Side-chain replacements in a minibinder against a DUF4625 domain-containing protein

Target, a DUF4625 domain-containing protein: MKQSYPIFGAYKLLTALLLAAPLSACDNLFGQEVARLPINVISKPGQEVVKETTLQLQQGEELAIWSDMDMAYDGEAPVRFQVQILQNGAPYQQLELDPTEKNVTVGEVKTSVNDKTSWSFTGKSGTLTAPTSGTYTFKARLVAAPNPSLVIKKAELVLKK

Starting minibinder, 63 residues: MIEKYIEILKNGTEKERREALKQLRVFAVFNPEEFAKYLDEIAKELGMDPDEFNLEDFLYAPN

In silico complex, binder last:
């Protein structure tokens, strides 16, 4: 019994290392992805959808917060990410990010015809510079003004160093 | 964090109080147990009876 488990485990580790190297090279465009919050659902009364992740940051280290979006709607559909940042377990900062107010954009495709919009992109929505070294937790939810036509195919926050 | 927003409810301008309420609602979503410790104080600043305070109404009410 013991002999089968060590051999099987070692095989898994070797396979994982081979697959990770090419992805690491591709992940370095505009920084390295270190975490992802796959929220994907608008929070509603009684149905809050909160995702969280935890990182170690060094004092002065800058973390970029990217929005990875794929959505469709009629008219207007203002969406926002609401984010709470905890520093060593204590609430430190709260942010509201508009994913459509982006200063750097990757893979943007937008179609807007007859007041119908389909929009996908990855865009830089904000930054955090760590004021002290420590453990940083990011909690986030997605909110939107009421629009029955709004479809969220993807809405994720991507944290990059 | 929460004490700062409660102080603004007490002493802020109307615009500052609206922003503080928004921040308190977000805080309540992410920290419901910690928020509950200040519930009576917040209800007082909103002119509400603490025994009649409803969290869902608070979270989704207009300013």
């Amino acid at each position: 019994m013991k002999q089968s488990y060590p051999i099987f485990g070692a095989y898994k580790l070797l396979t994982a290392l081979l697959l990770a190297a090419p992805l690491s090279a591709c992940d370095n465009l505009f920084g390295q992805e270190v975490a992802r919050l796959p929220i994907n659902v608008i929070s509603k009364p009684g149905q809050e959808v909160v995702k969280e992740t935890t990182l170690q940051l060094q004092q002065g280290e800058e973390l970029a917060i990217w929005s990875d979006m794929d959505m469709a709607y009629d008219g207007e559909a203002p969406v926002r990410f609401q984010v709470q940042i905890l520093q060593n377990g204590a609430p430190y900062q709260q942010l509201e990010l508009d994913p459509t107010e982006k200063n750097v954009t990757v893979g943007e495709v937008k179609t807007s015809v007859n007041d119908k919009t389909s929009w996908s992109f990855t865009g830089k929505s904000g930054t955090l510079t760590a004021p002290t070294s420590g453990t940083y937790t990011f909690k986030a939810r997605l909110v939107a003004a009421p629009n029955p036509s709004l479809v969220i195919k993807k809405a994720e926050l991507v944290l990059k160093k | 964090m929460i004490e700062k927003y409660i102080e603004i409810l007490k002493n802020g301008t109307e615009k500052e109080r609206r922003e503080a309420l928004k921040q308190l609602r977000v805080f309540a979503v992410f920290n419901p147990e910690e928020f509950a410790k200040y519930l009576d104080e917040i209800a007082k600043e909103l002119g509400m009876d603490p025994d009649e305070f409803n969290l869902e109404d608070f979270l989704y009410a207009p300013n």

The site is a surface of target strands and adjoining loops. Binder helix 2 lies against the strands, with Phe30 among target Val50, Gln82 to Gln84 and Lys139 to Arg141, and with Gln23, Val26 and Phe27 at target Gln94. From binder helix 4, Tyr60 reaches the target loop bearing Lys44, Pro45 and Glu48. All structures and binding effects here are computed, and none is measured. Each mutant carries replacements in the binder and is compared with the working design, the best so far.

1. Met1→Ile with Phe27→Lys makes predicted binding much weaker. In the starting design, the binder's terminal Met1 rests along target Pro91 to Gln94, while Phe27 touches target Pro91 and has a backbone hydrogen bond with Gln94. The mutant cannot be placed reliably. Trading a ring for a charge may spoil this packing, but the two replacements cannot be judged separately.

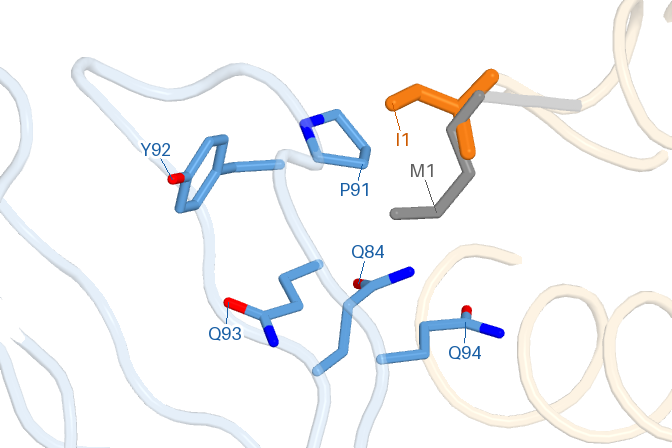
Met1→Ile laid onto the earlier pose, with the old side chain gray, the new one orange, and target Gln84 and Pro91 to Gln94 blue. Each close-up shows one of several predicted models, with close polar atoms joined by dashes; some don't hold up in repeat predictions, and the text doesn't count them.

2. With Tyr60→Arg, predicted affinity falls sharply. The helix 4 tyrosine lies against target Lys44 and Pro45 and hydrogen-bonds to Glu48; with arginine, no dependable binding mode emerges. Arginine could in principle pair with that glutamate, so the loss suggests that the ring's fit matters.

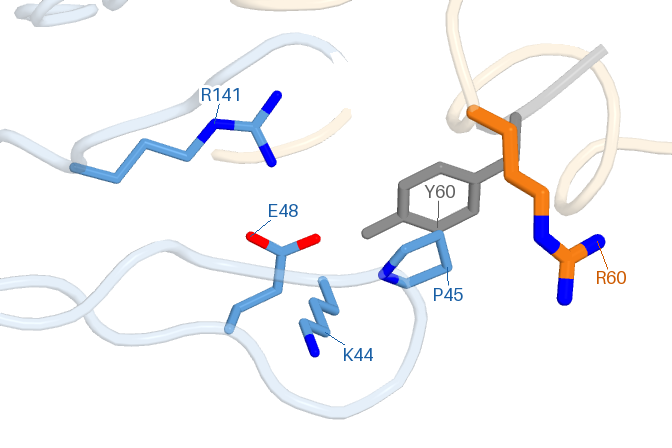
Tyr60→Arg beside target Lys44, Pro45, Glu48 and Arg141.

3. Val29→Ala is predicted to destabilize the complex. Valine on helix 2 touches target Glu48 and Arg141, whereas the shorter alanine reaches only Arg141. Binder Gln23 and Leu59 gain hydrogen bonds, but the salt bridge from binder Lys22 to target Glu96 disappears, along with some packing by binder Met1 and Phe27. Valine's bulk probably helps seat the helix.

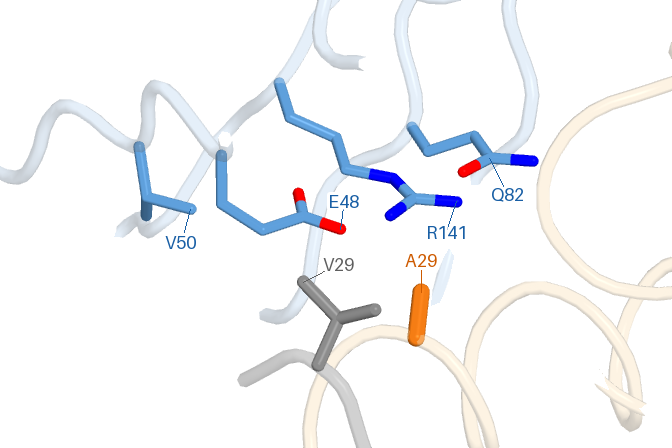
Val29→Ala with target Glu48, Val50, Gln82 and Arg141.

4. Lys44→Glu in the binder leaves predicted affinity essentially unchanged. This helix 3 position makes no lasting target contact with either side chain, which likely explains why it tolerates a reversed charge. The replacement is not kept.

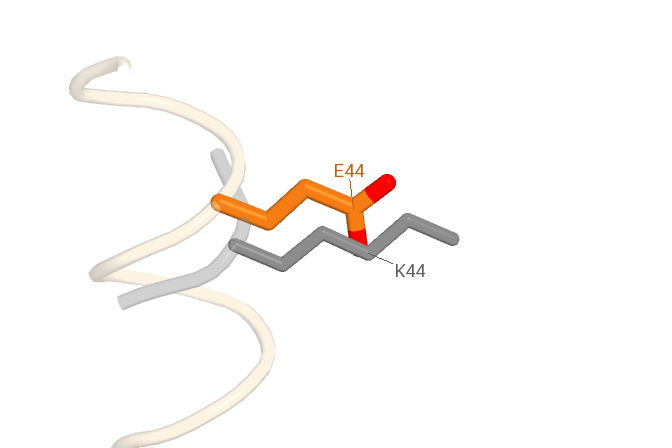
Binder Lys44→Glu, with no target residue near enough to draw.

5. The Phe30→His mutant is expected to be a much weaker binder. Phenylalanine nestles among target Val50, Val83, Ala140 and the long side chains around them, with a backbone hydrogen bond to target Lys139. The mutant has no convincing docked position. Histidine is also aromatic, but is probably too small and polar for this spot.

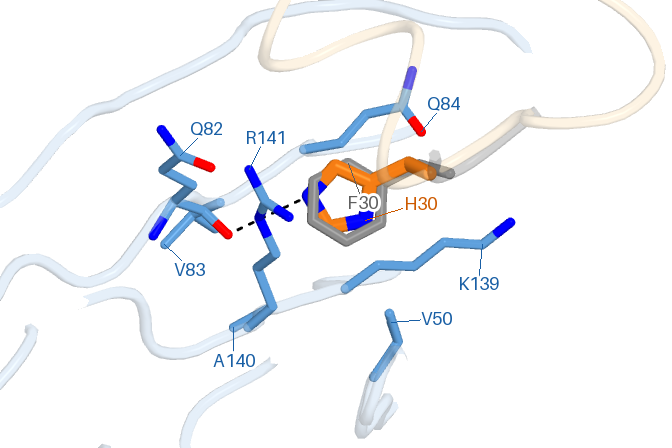
Phe30→His among target Val50, Gln82 to Gln84 and Lys139 to Arg141.

6. Predicted affinity rises with Leu59→Gln. Leucine on helix 4 has no persistent partner, while glutamine forms backbone hydrogen bonds with target Gln82 and Arg141. The salt bridge to target Glu96 also passes from binder Lys22 to Arg25, and binder Gln23 rearranges its bonding to target Gln94. A flexible polar residue may let the helix settle closer to this polar surface. The mutant becomes the working design.

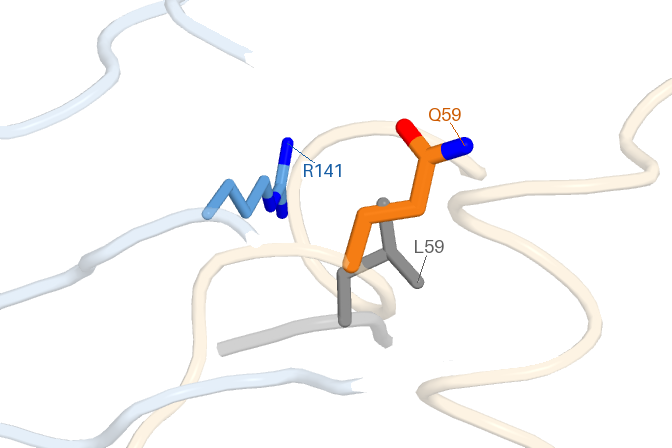
Leu59→Gln near target Arg141, with the old binder laid onto the new pose.

7. Val29→Ala with Tyr60→Met makes the modelled interaction far weaker. In the working design, Val29 leans on target Arg141, and Tyr60 contacts target Lys44, Pro45, Arg141 and Val143 while hydrogen-bonding to Glu48 and Arg141. Alanine only grazes the target, and methionine retains just target Lys44 and Val143, without the hydrogen bonds. Both replacements plausibly contribute, since each loosens contact around the same arginine.

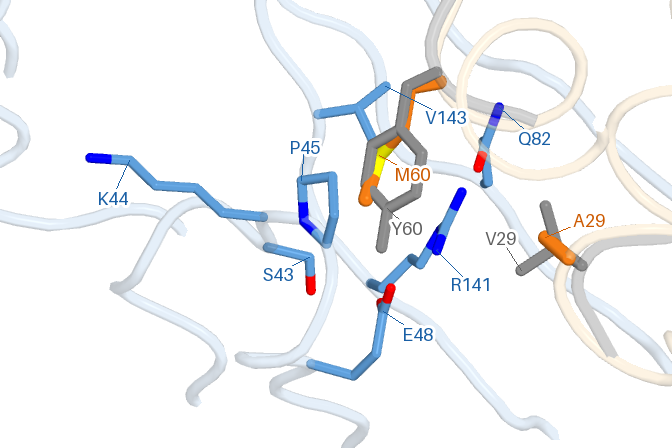
Tyr60→Met and Val29→Ala with target Lys44, Pro45, Glu48, Gln82, Arg141 and Val143.

8. Gln59→Tyr is predicted to destabilize the complex severely. Glutamine's backbone hydrogen bonds with target Gln82 and Arg141 give way to an uncertain placement of the whole binder. Since both leucine and glutamine are accommodated here, the rigid ring may simply be too large.

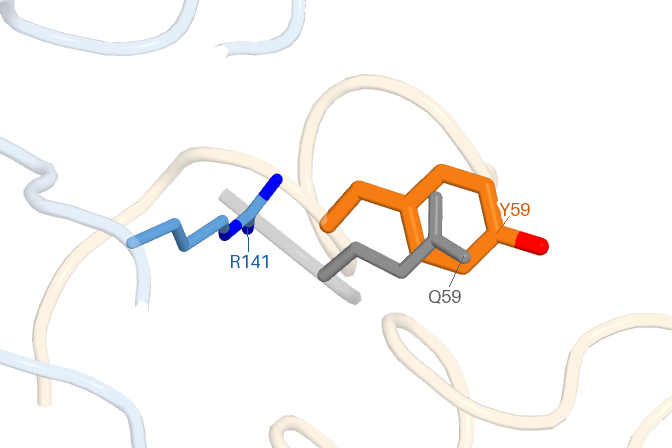
Gln59→Tyr next to target Arg141.

9. With Phe27→Glu, predicted binding is much weaker. The helix 2 ring covers target Pro91 and Gln94, and no reliable complex is found for the glutamate mutant. A carboxylate is costly to withdraw from water and offers little to a proline. Together with mutant 1, this suggests that a nonpolar surface suits the position better than either charge.

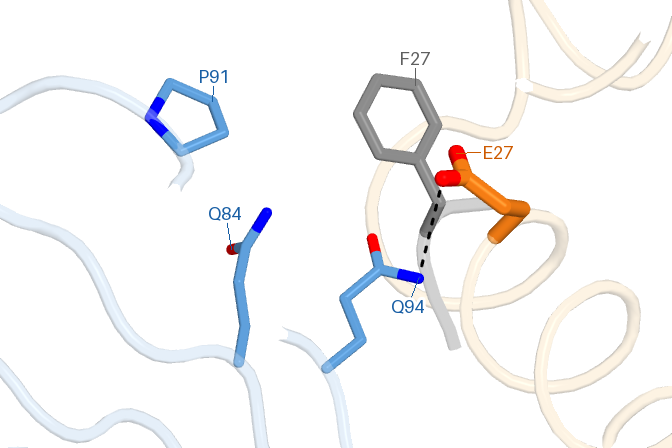
Phe27→Glu facing target Gln84, Pro91 and Gln94.

10. Glu52→Asp leaves the modelled interaction about the same. The replacement shortens a binder loop side chain while preserving its charge, and neither version engages the target consistently. The working design retains Glu52.

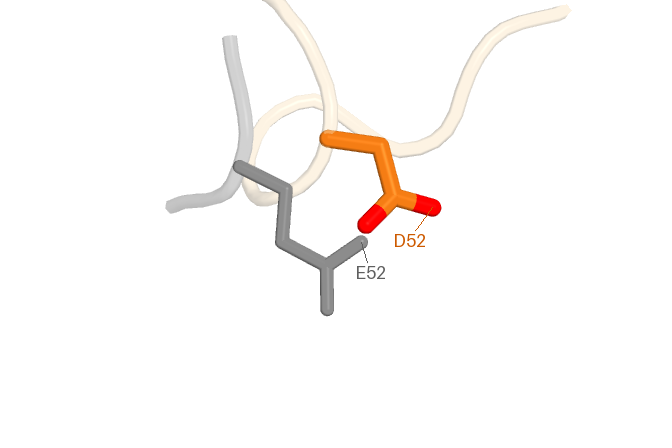
Glu52→Asp, with no target residue within drawing distance.

11. Phe30→Trp and Asn63→Ser together bring a steep fall in predicted affinity. Phe30 is closely surrounded by the target strands, whereas the binder's terminal Asn63 only brushes target Pro78 and Arg80. The mutant's position on the target is unresolved. Crowding by the larger indole is the likelier cause, although the serine is not tested alone.

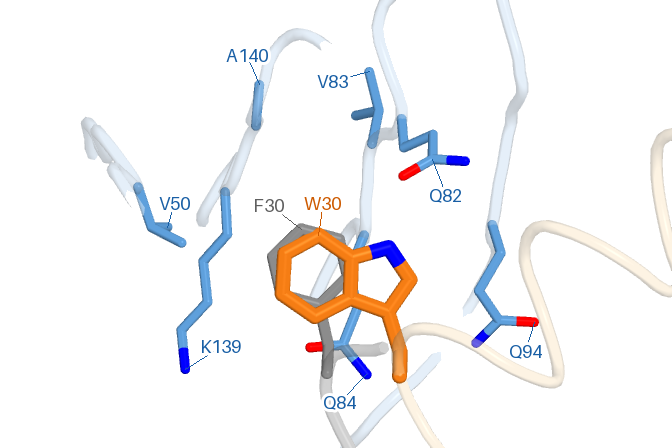
Phe30→Trp among target Val50, Gln82 to Gln84, Gln94, Lys139 and Ala140.

12. Glu56→Phe is expected to give a far weaker binder. Glutamate on helix 4 sits against target Pro45, and the mutant yields no trustworthy arrangement. Aromatic rings often pair well with proline, so this modest contact does not explain the size of the loss.

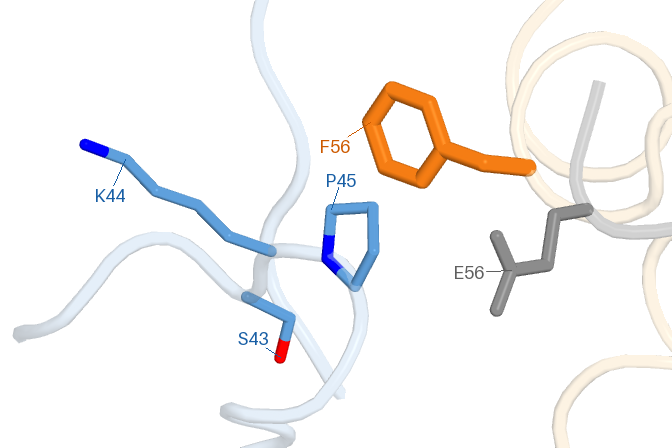
Glu56→Phe beside target Ser43, Lys44 and Pro45.

13. With Val29→Tyr and Tyr60→Glu, the modelled interaction gets weaker. Tyr29 keeps valine's contact with target Arg141, extends to Val50 and hydrogen-bonds to Glu48. Glu60 forms a salt bridge with target Arg141, but gives up the ring's packing and brings negative charge close to target Glu48. Binder Phe30 and Glu56 also lose contacts. These costs appear to outweigh the new bonds, though each replacement's share is unknown.

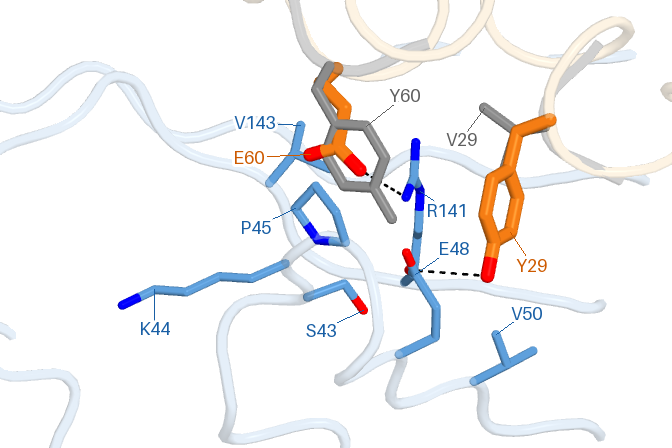
Tyr60→Glu and Val29→Tyr with target Lys44, Pro45, Glu48, Val50, Arg141 and Val143.

14. Tyr60→Phe with Asn63→Arg is predicted to destabilize the complex greatly. Phe60 lacks tyrosine's hydrogen bonds to target Glu48 and Arg141, and leaves the Lys44 loop to lie along target Val143 to Ala145. Arg63 gains a salt bridge to target Glu96 but presses against the like-charged target Arg80. Binder Gln59 trades its backbone hydrogen bonds for another bond to target Gln82. The tyrosine hydroxyl may hold helix 4 in register, although the new arginine could also drive the rearrangement.

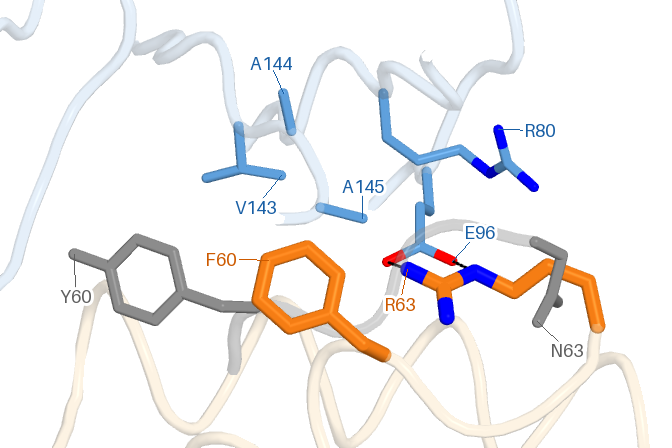
Tyr60→Phe and Asn63→Arg near target Arg80, Glu96 and Val143 to Ala145, with the old binder laid onto the new pose.

15. Gln23→Lys with Ala61→Ser makes predicted binding stronger. Lys23 on helix 2 still lies against target Gln94 but drops glutamine's hydrogen bonds, and Tyr5 from binder helix 1 now touches and hydrogen-bonds to that residue. Binder loop position 61 has no stable contact before or after. Lysine may free target Gln94 for the tyrosine, but an indirect effect of serine cannot be excluded. Both replacements enter the working design.

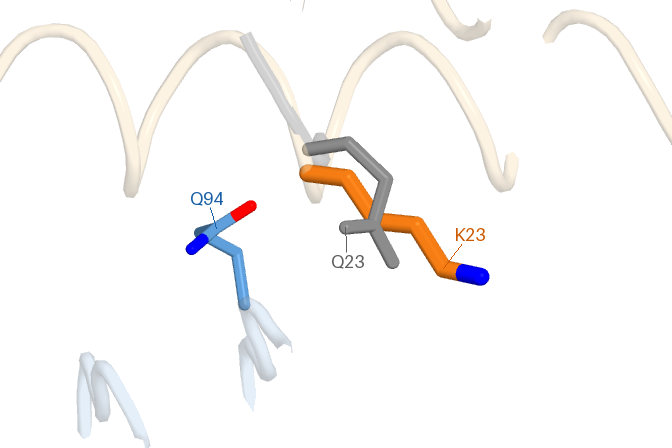
Gln23→Lys alongside target Gln94.

16. Pro62→Leu is predicted to stabilize the complex. Proline in the binder's tail contacts target Arg80, Val143 and Ala144. Leucine gives up target Val143 but spreads across Pro78, Val79, Arg80, Ala144 and Ala145. Binder Tyr60 also gains a hydrogen bond to the backbone of target Lys44, while binder Arg25 loses its packing against target Glu96. The longer aliphatic chain seems to cover this largely nonpolar patch better, and it is carried forward.

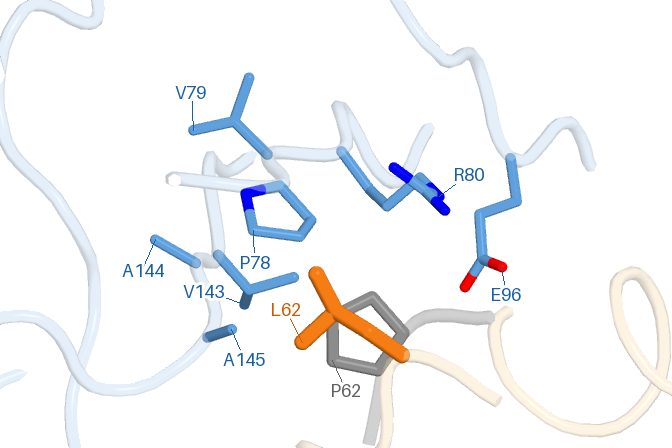
Pro62→Leu with target Pro78 to Arg80, Glu96 and Val143 to Ala145.

17. With Arg25→Tyr, predicted affinity falls a long way. Arginine on helix 2 forms a salt bridge with target Glu96; tyrosine instead hydrogen-bonds to target Glu48 as the binder shifts. Binder Phe27, Val29 and Phe30 gain contacts, but Tyr5 leaves target Gln94 and Lys22 leaves target Glu96. The charge pair probably helps fix the binder's orientation.

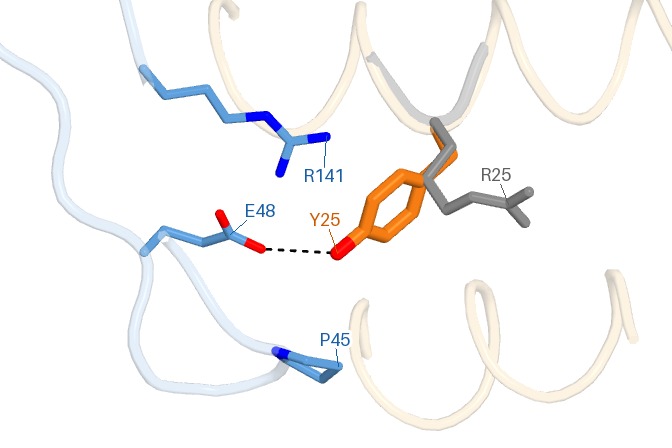
Arg25→Tyr near target Pro45, Glu48 and Arg141, with the old binder laid onto the new pose.

The best design is mutant 16, which carries Gln23→Lys, Leu59→Gln, Ala61→Ser and Pro62→Leu. Its interface is confidently modelled, and its predicted binding is far stronger than that of the starting design.

Final sequence: MIEKYIEILKNGTEKERREALKKLRVFAVFNPEEFAKYLDEIAKELGMDPDEFNLEDFQYSLN

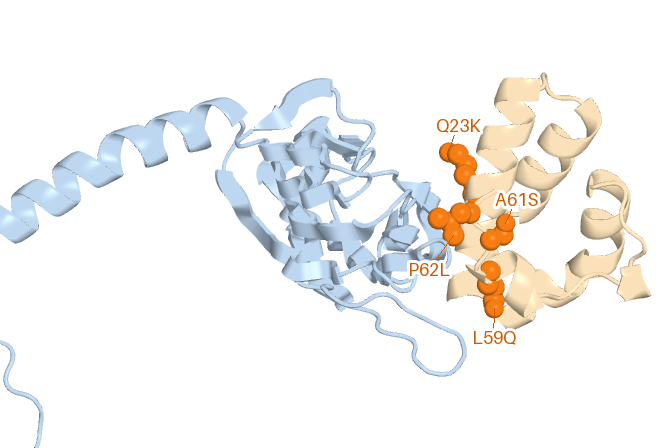
The final complex, with the target pale blue, the binder pale orange and the side chains that differ from the start as orange spheres.

Against this target, the predictions favor closely fitted aromatic residues at three binder positions: phenylalanine at 30 against target Val50, Val83 and Ala140, phenylalanine at 27 beside target Gln94, and tyrosine at 60, packing and hydrogen-bonding between the target's Lys44 loop and Arg141. They also favor valine at 29 against target Arg141 and leucine at 62 on the patch around target Val79 and Ala144. The preferred polar residues are arginine at 25 for target Glu96, glutamine at 59 by target Gln82 and Arg141, and glutamate at 56. Binder Lys23 and Ser61 are supported only as a pair, in a design where Tyr5 meets target Gln94.

The predictions argue against resizing the ring at binder position 30, putting charge at 27 or 60, trimming 29 to alanine, or adding aromatic bulk at 25, 56 or 59. The replacements tried at binder positions 44 and 52, away from the interface, make little predicted difference.